# Side-chain swaps in a minibinder for ribosomal RNA large subunit methyltransferase H

The target was bacterial ribosomal RNA large subunit methyltransferase H: MPHFPLKIRLIAVGKLRESHWVAAANDYAQRLQHYLDLEIVEIKDRVGKGKADAEAVAAEGNDIRQVLRPEARAIVLNIEGKPLSSTEFADWLQHCFVGGQRALDFVLGGPLGLSAELIKRADVRLSLSTMTLPHELARIVLLEQLYRGCTILRGEKYHK

The starting minibinder was: RRYNRHLAIIVNRDGDPDDVVKSTPSGPPTPTDREIERAVREIARRLLARGASAEELAAAIAREVKRIVPDAEIEFMPARGRLIAVVYFD

Structure prediction before any mutation:
């Protein structure tokens, strides 16, 4: 079977700083390459320079907008977004394709989240958890759920 | 490339042979949408009766769609028990 015809860009603020996060992210990204076209774009983390946090988050938002694709549906991940089960997320991916979408931009914020402006401008607001997740772990969870979504759509025995 | 219309087509590979194809246009249905669905239904029924693979089915569907709308682009998405196609055209 060919790849899913979805071009996914994961836009994430910050680098993964722990070897275990890097290893997990690489593992899921490698699995995903068998199913779809995935590109990860890392945005400079501007928080922690001792200056105004709001300015740092706004600058991150500006950087994110520079890499959003005009043809892509923009999906922000934030705690107040709509929660989906794994099967609902898989169905949602399929509905994007059936609706004619060919490119999806998933956006993850840094330690202080995303700017309010970016959240309001997004096409879709989803939540990975009602619990707070560290931004590095959130990236791993999104990658894993994307992989799980692909296995569900193909009817493979990963999701149980 | 951008297109003004798309037609989503779901081919049920595991179900009732009398209910093989459903389609959903991006806007109000047109005669071209109906012609595509009818042609895809006919070829899908034949190939599934012969046990055709998803690859054979996709190739045949693409050929039928291109016969009706030569400038169309078609993308296929694998799914459990189904083959999903989206036809893009103007």
């Amino acid at each position: 079977m060919p790849h899913f015809p979805l071009k996914i860009r994961l836009i994430a603020v910050g680098k993964l700083r722990e070897s275990h996060w890097v290893a997990a992210a690489n593992d899921y990204a490698q699995r995903l390459q068998h199913y779809l076209d995935l590109e990860i774009v890392e945005i400079k983390d501007r928080v922690g320079k001792g200056k105004a946090d709001a300015e740092a988050v706004a600058a991150e938002g500006n950087d994110i907008r520079q890499v959003l694709r005009p043809e892509a549906r923009a999906i922000v991940l934030n705690i107040e977004g709509k929660p989906l089960s794994s099967t609902e997320f898989a169905d949602w991916l399929q509905h994007c394709f059936v609706g004619g979408q060919r490119a999806l931009d998933f956006v993850l914020g840094g330690p202080l989240g995303l700017s309010a402006e970016l959240i309001k401008r997004a096409d879709v607001r989803l939540s990975l958890s009602t619990m707070t997740l560290p931004h590095e772990l959130a990236r791993i969870v999104l990658l894993e759920q994307l992989y799980r979504g692909c296995t569900i759509l193909r009817g493979e025995k990963y999701h149980k | 490339r951008r297109y003004n219309r798309h037609l989503a087509i779901i081919v049920n590979r595991d179900g009732d042979p009398d209910d093989v194809v459903k389609s959903t246009p991006s806007g109000p249905p047109t005669p071209t949408d109906r012609e595509i669905e009818r042609a895809v239904r006919e070829i899908a029924r034949r190939l599934l009766a012969r046990g055709a693979s998803a690859e054979e089915l996709a190739a045949a569907i693409a050929r039928e769609v291109k016969r009706i709308v030569p400038d169309a682009e078609i993308e296929f998405m694998p799914a459990r028990g189904r083959l999903i196609a989206v036809v893009y055209f103007d």

All structures and binding effects described here were computed rather than measured.

## R1E and Y3T

The first variant combined R1E and Y3T, and came out far behind the starting design in the prediction. Both original residues sat in the binder's N-terminal loop and only grazed the target's R102, yet the variant could not be placed reliably on the target. Such light contacts did not explain the drop, and neither swap could be singled out.

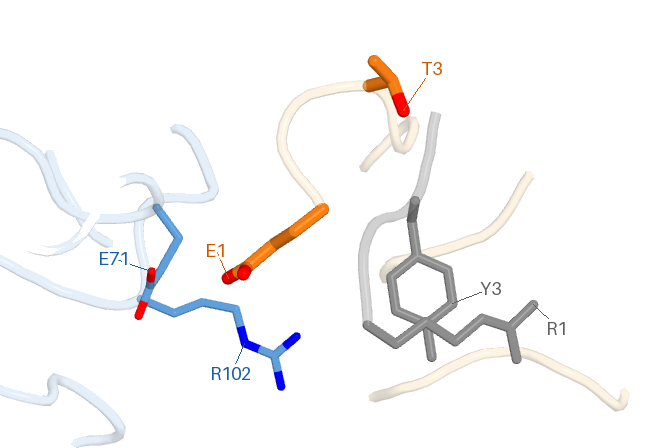
R1E and Y3T laid onto the earlier pose near target E71 and R102, with old side chains gray, new ones orange and target residues blue. The close-ups each come from a single predicted structure, whose polar contacts are dashed; the discussion ignores those that don't recur across predictions.

## E55D

E55D left predicted binding about the same. In the binder's second helix, E55 had brushed the target's M1, and the shorter D55 brushed P2 instead. Keeping the charge at this peripheral site seemed to disturb little, and the starting design remained the current lead.

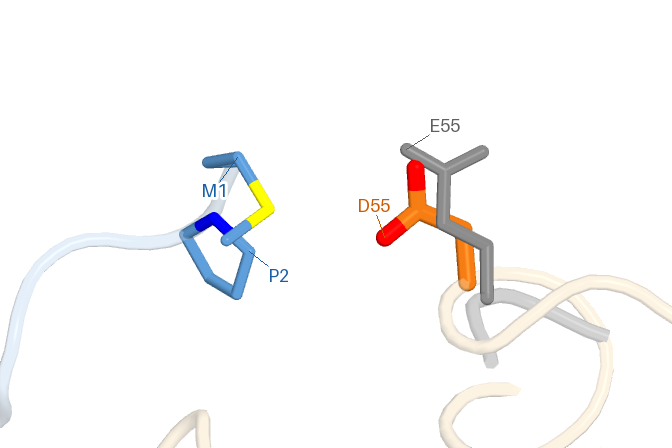
E55D with target M1 and P2.

## F76Q

With F76Q, the design was expected to be a much weaker binder, and no dependable binding arrangement emerged. F76, in the binder's third strand, had only skimmed the target's H3, P5 and F97. Side chains alternate between the faces of a strand, and its neighbors pointed at the target, so the ring may have supported the binder's own core in a way that polar glutamine could not.

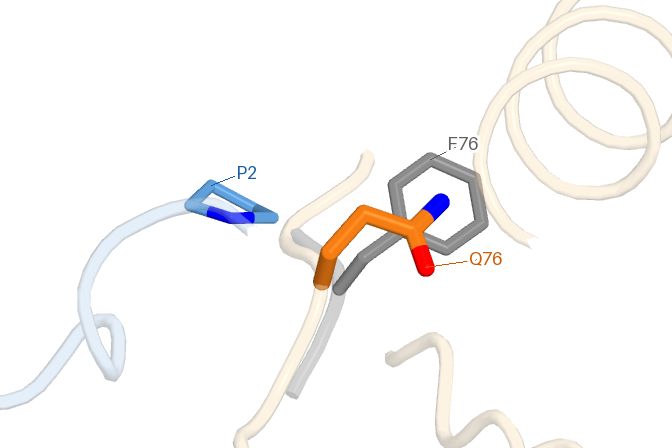
F76Q laid onto the earlier pose, with target P2.

## E75F

Swapping E75 for phenylalanine put the variant behind in the prediction. This third-strand glutamate had rested against the target's P5 and F97 while forming a salt bridge with R102. F75 touched the same residues but had no charge to pair with the arginine, which probably accounted for the loss.

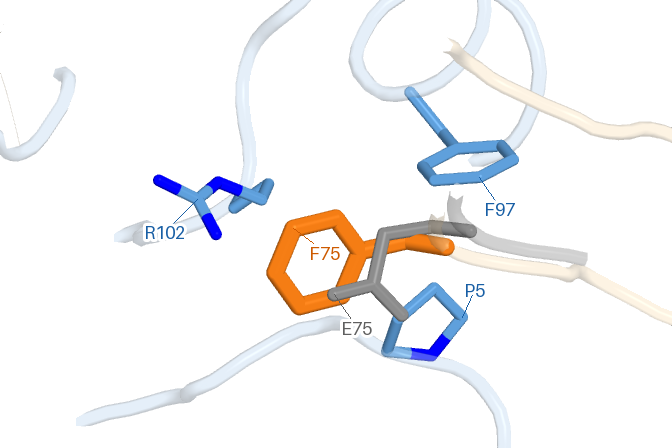
E75F with target P5, F97 and R102.

## P78E

P78E came out ahead in the prediction and became the current lead. At the far end of the third strand, proline had lain against the target's M1, F4 and R154, whereas glutamate kept firm contact only with M1. Nearby, the binder's A79 settled against target L153, and its R80 gained a salt bridge with D91 while leaving G155. Removing proline's backbone constraint may have let the adjoining loop sit more favorably.

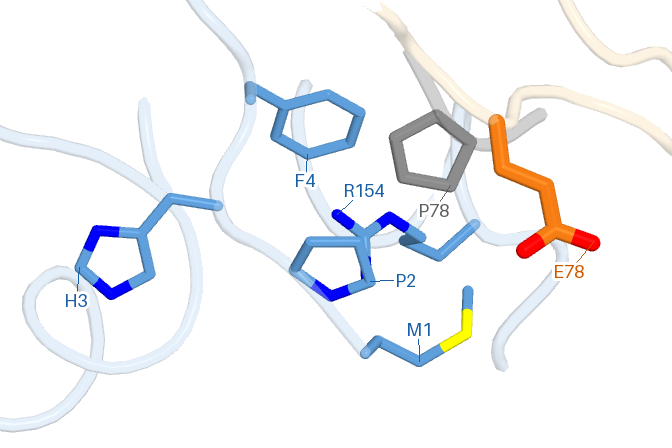
P78E with target M1, P2, H3, F4 and R154.

## R82Q

The prediction for R82Q was about level with the current lead. R82, in the binder's fourth strand, had no lasting contact with the target. Glutamine lightly touched target Q94, and the binder's R80 gained a hydrogen bond to that residue. These additions brought no clear benefit, and the swap was not kept.

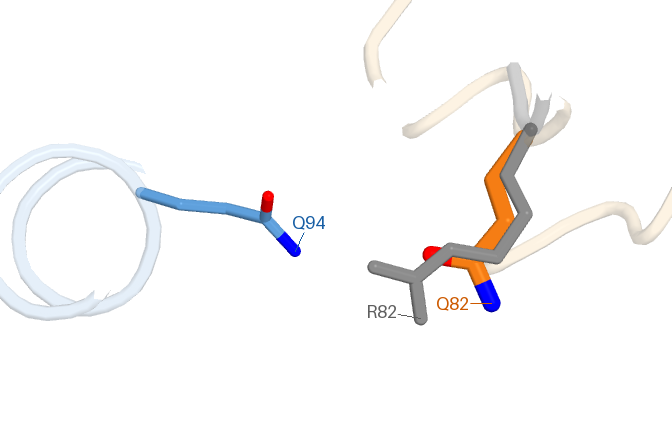
R82Q with target Q94.

## E75D

Shortening E75 to aspartate gave a design expected to be a stronger binder, and it became the current lead. D75 preserved both the contact with target P5 and F97 and the salt bridge with R102, although the binder's M77 lost touch with Q94. The contacts alone did not explain the gain. One possibility was that the shorter acid, with fewer rotatable bonds, held its charge in place more easily.

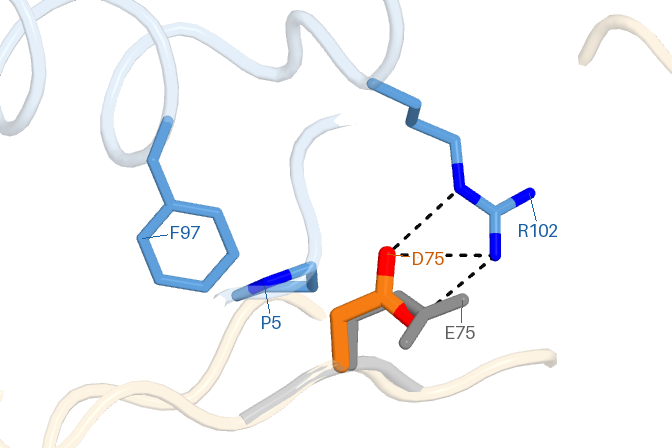
E75D with target P5, F97 and R102.

## I9L and T24I

Together, I9L and T24I came out ahead in the prediction, and both were carried into the current lead. Position 9, in the binder's first strand, had no persistent target contact with either side chain. In the second strand, T24 had also lacked one, while I24 just reached the target's V98. That small hydrophobic contact or a better fit within the binder could have helped, but the swaps were never tested separately.

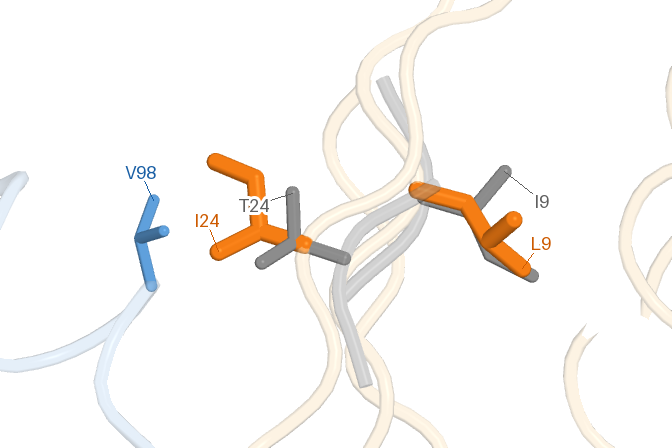
T24I and I9L with target V98.

## H6K and E78I

A variant carrying H6K and E78I was expected to be a far weaker binder. H6, in the first strand, had nestled against the target's G99 and G100 and hydrogen-bonded to the G99 backbone. Lysine lost that bond and hardly reached either glycine. Meanwhile, I78 leaned on target M1 and P2, where E78 in the current lead had grazed F4, L153 and R154. Losing the histidine's fit was a plausible cause, though the pairing left that unproven.

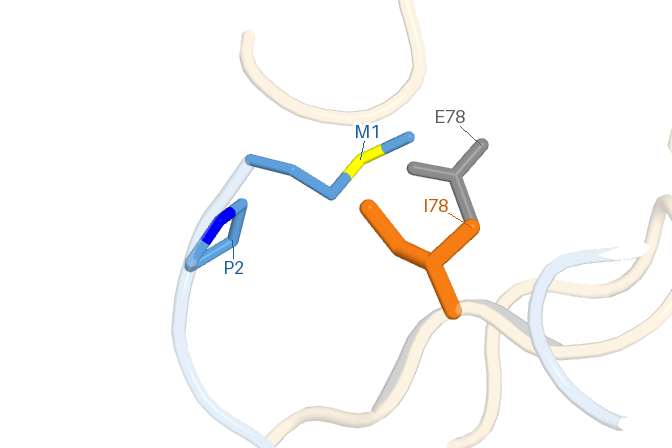
E78I with target M1 and P2.

## D75E and Y88Q

D75E with Y88Q fell far behind in the prediction. E75 still touched the target's F97 and R102, but lost P5 and the salt bridge that D75 had made. In the fourth strand, Y88 had covered target G100 and R102, while glutamine offered only a hydrogen bond to the G100 backbone. The binder's E73 also lost its salt bridge with R102. Glutamate at 75 had formed its bridge in earlier designs, so the tyrosine ring may have helped position the arginine, although both swaps could have contributed to the drop.

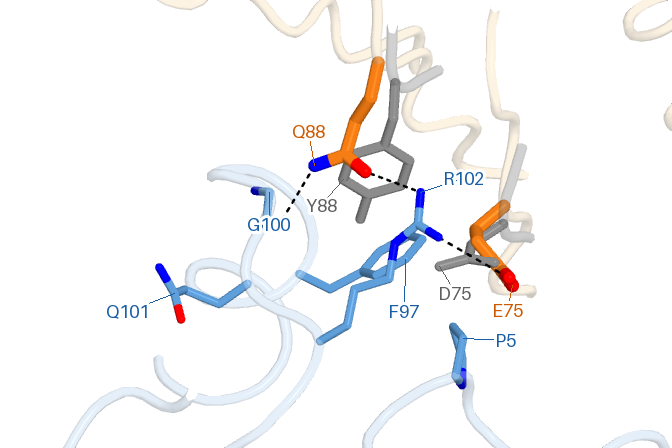
D75E and Y88Q with target P5, F97, G100, Q101 and R102.

## E73W

E73W was expected to be a weaker binder than the current lead. It replaced a third-strand salt bridge to the target's R102 with a tryptophan lying against that residue. Aromatic rings can interact well with arginine, but here, as at position 75, a ring appeared to be a poor substitute for a negative charge.

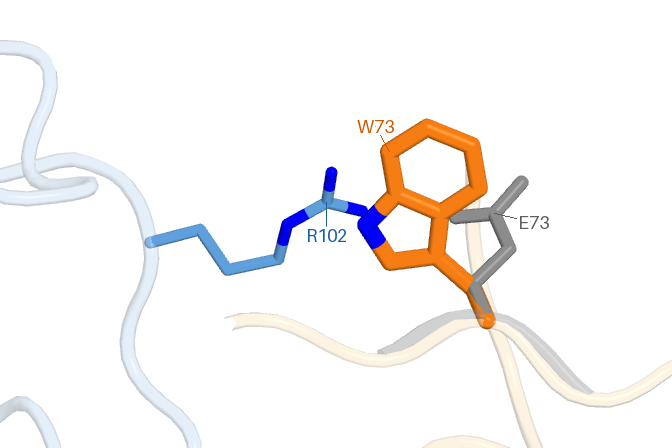
E73W with target R102.

## R80I

The R80I variant came out far behind, with no trustworthy placement in the prediction. From the loop between the third and fourth strands, R80 had formed a salt bridge with target D91, lain against L153 and made a backbone-to-backbone hydrogen bond with it. Isoleucine could not supply the charge, and its branched shape may also have disturbed the loop's backbone.

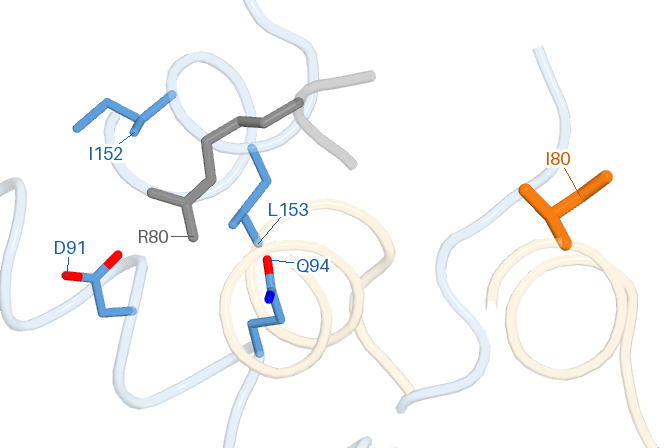
R80I laid onto the earlier pose, with target D91, Q94, I152 and L153.

## F76D and Y88F

Combining F76D with Y88F gave a design expected to be a much weaker binder. F76 had only brushed the target's P5 and F97, and Y88 had rested on G100 and R102, but the variant found no convincing position on the target. The earlier F76Q result cast suspicion on the aspartate, since a charge would be costly if that site faced the binder's core.

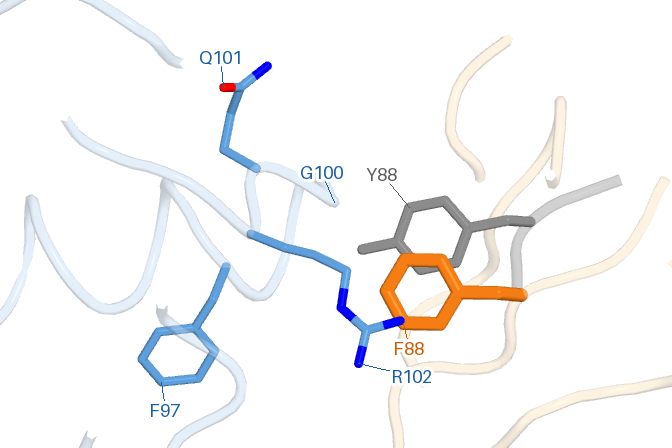
Y88F with target F97, G100, Q101 and R102.

## R1K

R1K made no real difference to the prediction and was not adopted. Lysine at the binder's N-terminus grazed the target's R102 just as arginine had. Either positive side chain seemed acceptable, though this did not reveal which swap had mattered in the R1E and Y3T pair.

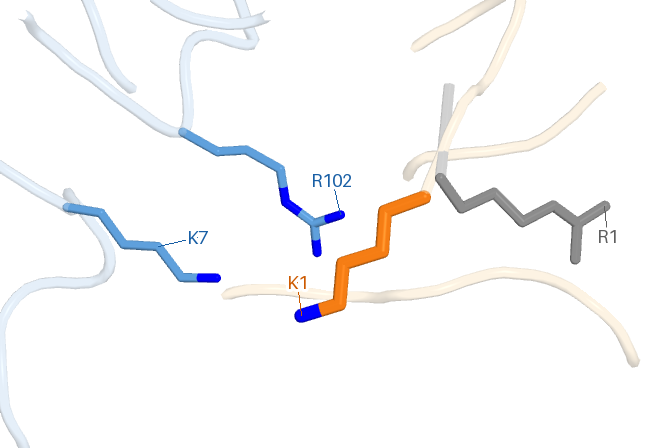
R1K with target K7 and R102.

## Y88F

On its own, Y88F came out about even with the current lead in the prediction, so tyrosine stayed. Phenylalanine lay against the target's G100 and R102 in the same way, suggesting that the hydroxyl was dispensable. The result also pointed to F76D as the main liability when the two had been combined.

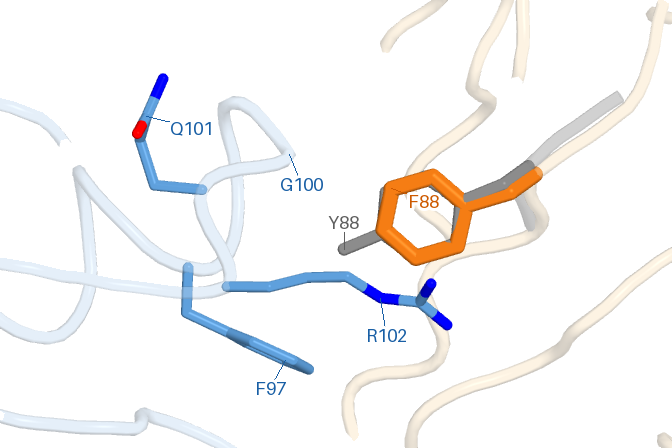
Y88F with target F97, G100, Q101 and R102.

## R2Y

Expected binding was essentially unchanged by R2Y, which was not kept. R2, in the binder's N-terminal loop, had lightly touched the target's P70 and E71, and tyrosine made no sustained contact. The arginine had apparently contributed little despite being near an acidic residue.

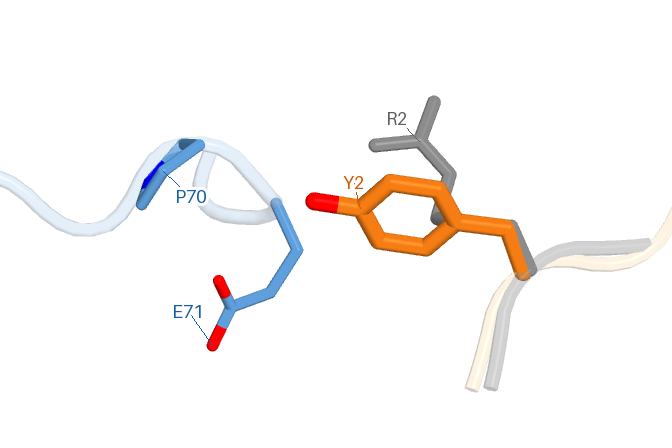
R2Y with target P70 and E71.

## Y88I

Y88I dropped far behind in the prediction. Isoleucine still touched the target's R102 but no longer covered G100. Since phenylalanine had been tolerated, hydrophobicity alone seemed insufficient. A flat ring probably suited this site because it could span both the arginine and the exposed backbone of the glycine.

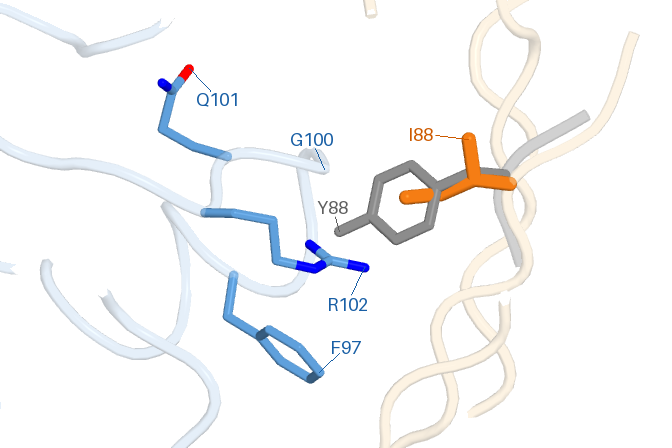
Y88I with target F97, G100, Q101 and R102.

## E78F

With E78F, the prediction stayed roughly where it was, and the current lead was retained. The glutamate's faint contacts with target F4, L153 and R154 gave way to a ring resting against M1. This tolerance suggested that the earlier gain from P78E owed more to removing proline than to adding a charge.

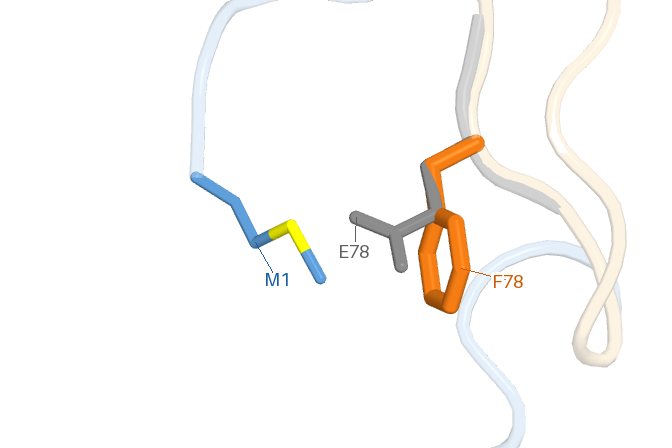
E78F with target M1.

## The final design and what the predictions favored

The best design overall carried I9L, T24I, E75D and P78E. It came out far ahead of the start in the prediction, and its interface was modelled with confidence.

Its sequence was: RRYNRHLALIVNRDGDPDDVVKSIPSGPPTPTDREIERAVREIARRLLARGASAEELAAAIAREVKRIVPDAEIDFMEARGRLIAVVYFD

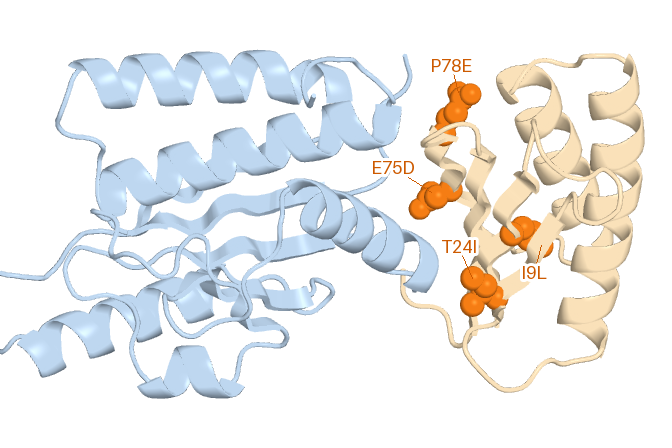
The whole final complex, with the target pale blue, the binder pale orange and the side chains that differ from the start as orange spheres.

The predictions favored a binder sheet with a hydrophobic center and specific polar contacts at its edges. The binder's A8, M77, I84 and V86 together covered the target's F97 and V98, with M77 extending to F4 and P5. These binder positions were never varied, so their ideal side chains remained unknown.

Around target R102, the preference was for acids at binder positions 73 and 75, with aspartate ahead of glutamate at 75, and an aromatic ring at 88 that also reached G100. The binder's H6 bonded to the G99 backbone, although it was only changed as part of a pair. At the other edge, the predictions favored arginine at 80 to engage target D91 and L153, with glutamate or phenylalanine at 78 rather than proline.

The swaps to avoid, by these predictions, were aromatics in place of the acids at 73 and 75, isoleucine at 80 or 88, and polar or charged replacements for F76, which seemed to matter to the binder's fold despite hardly meeting the target.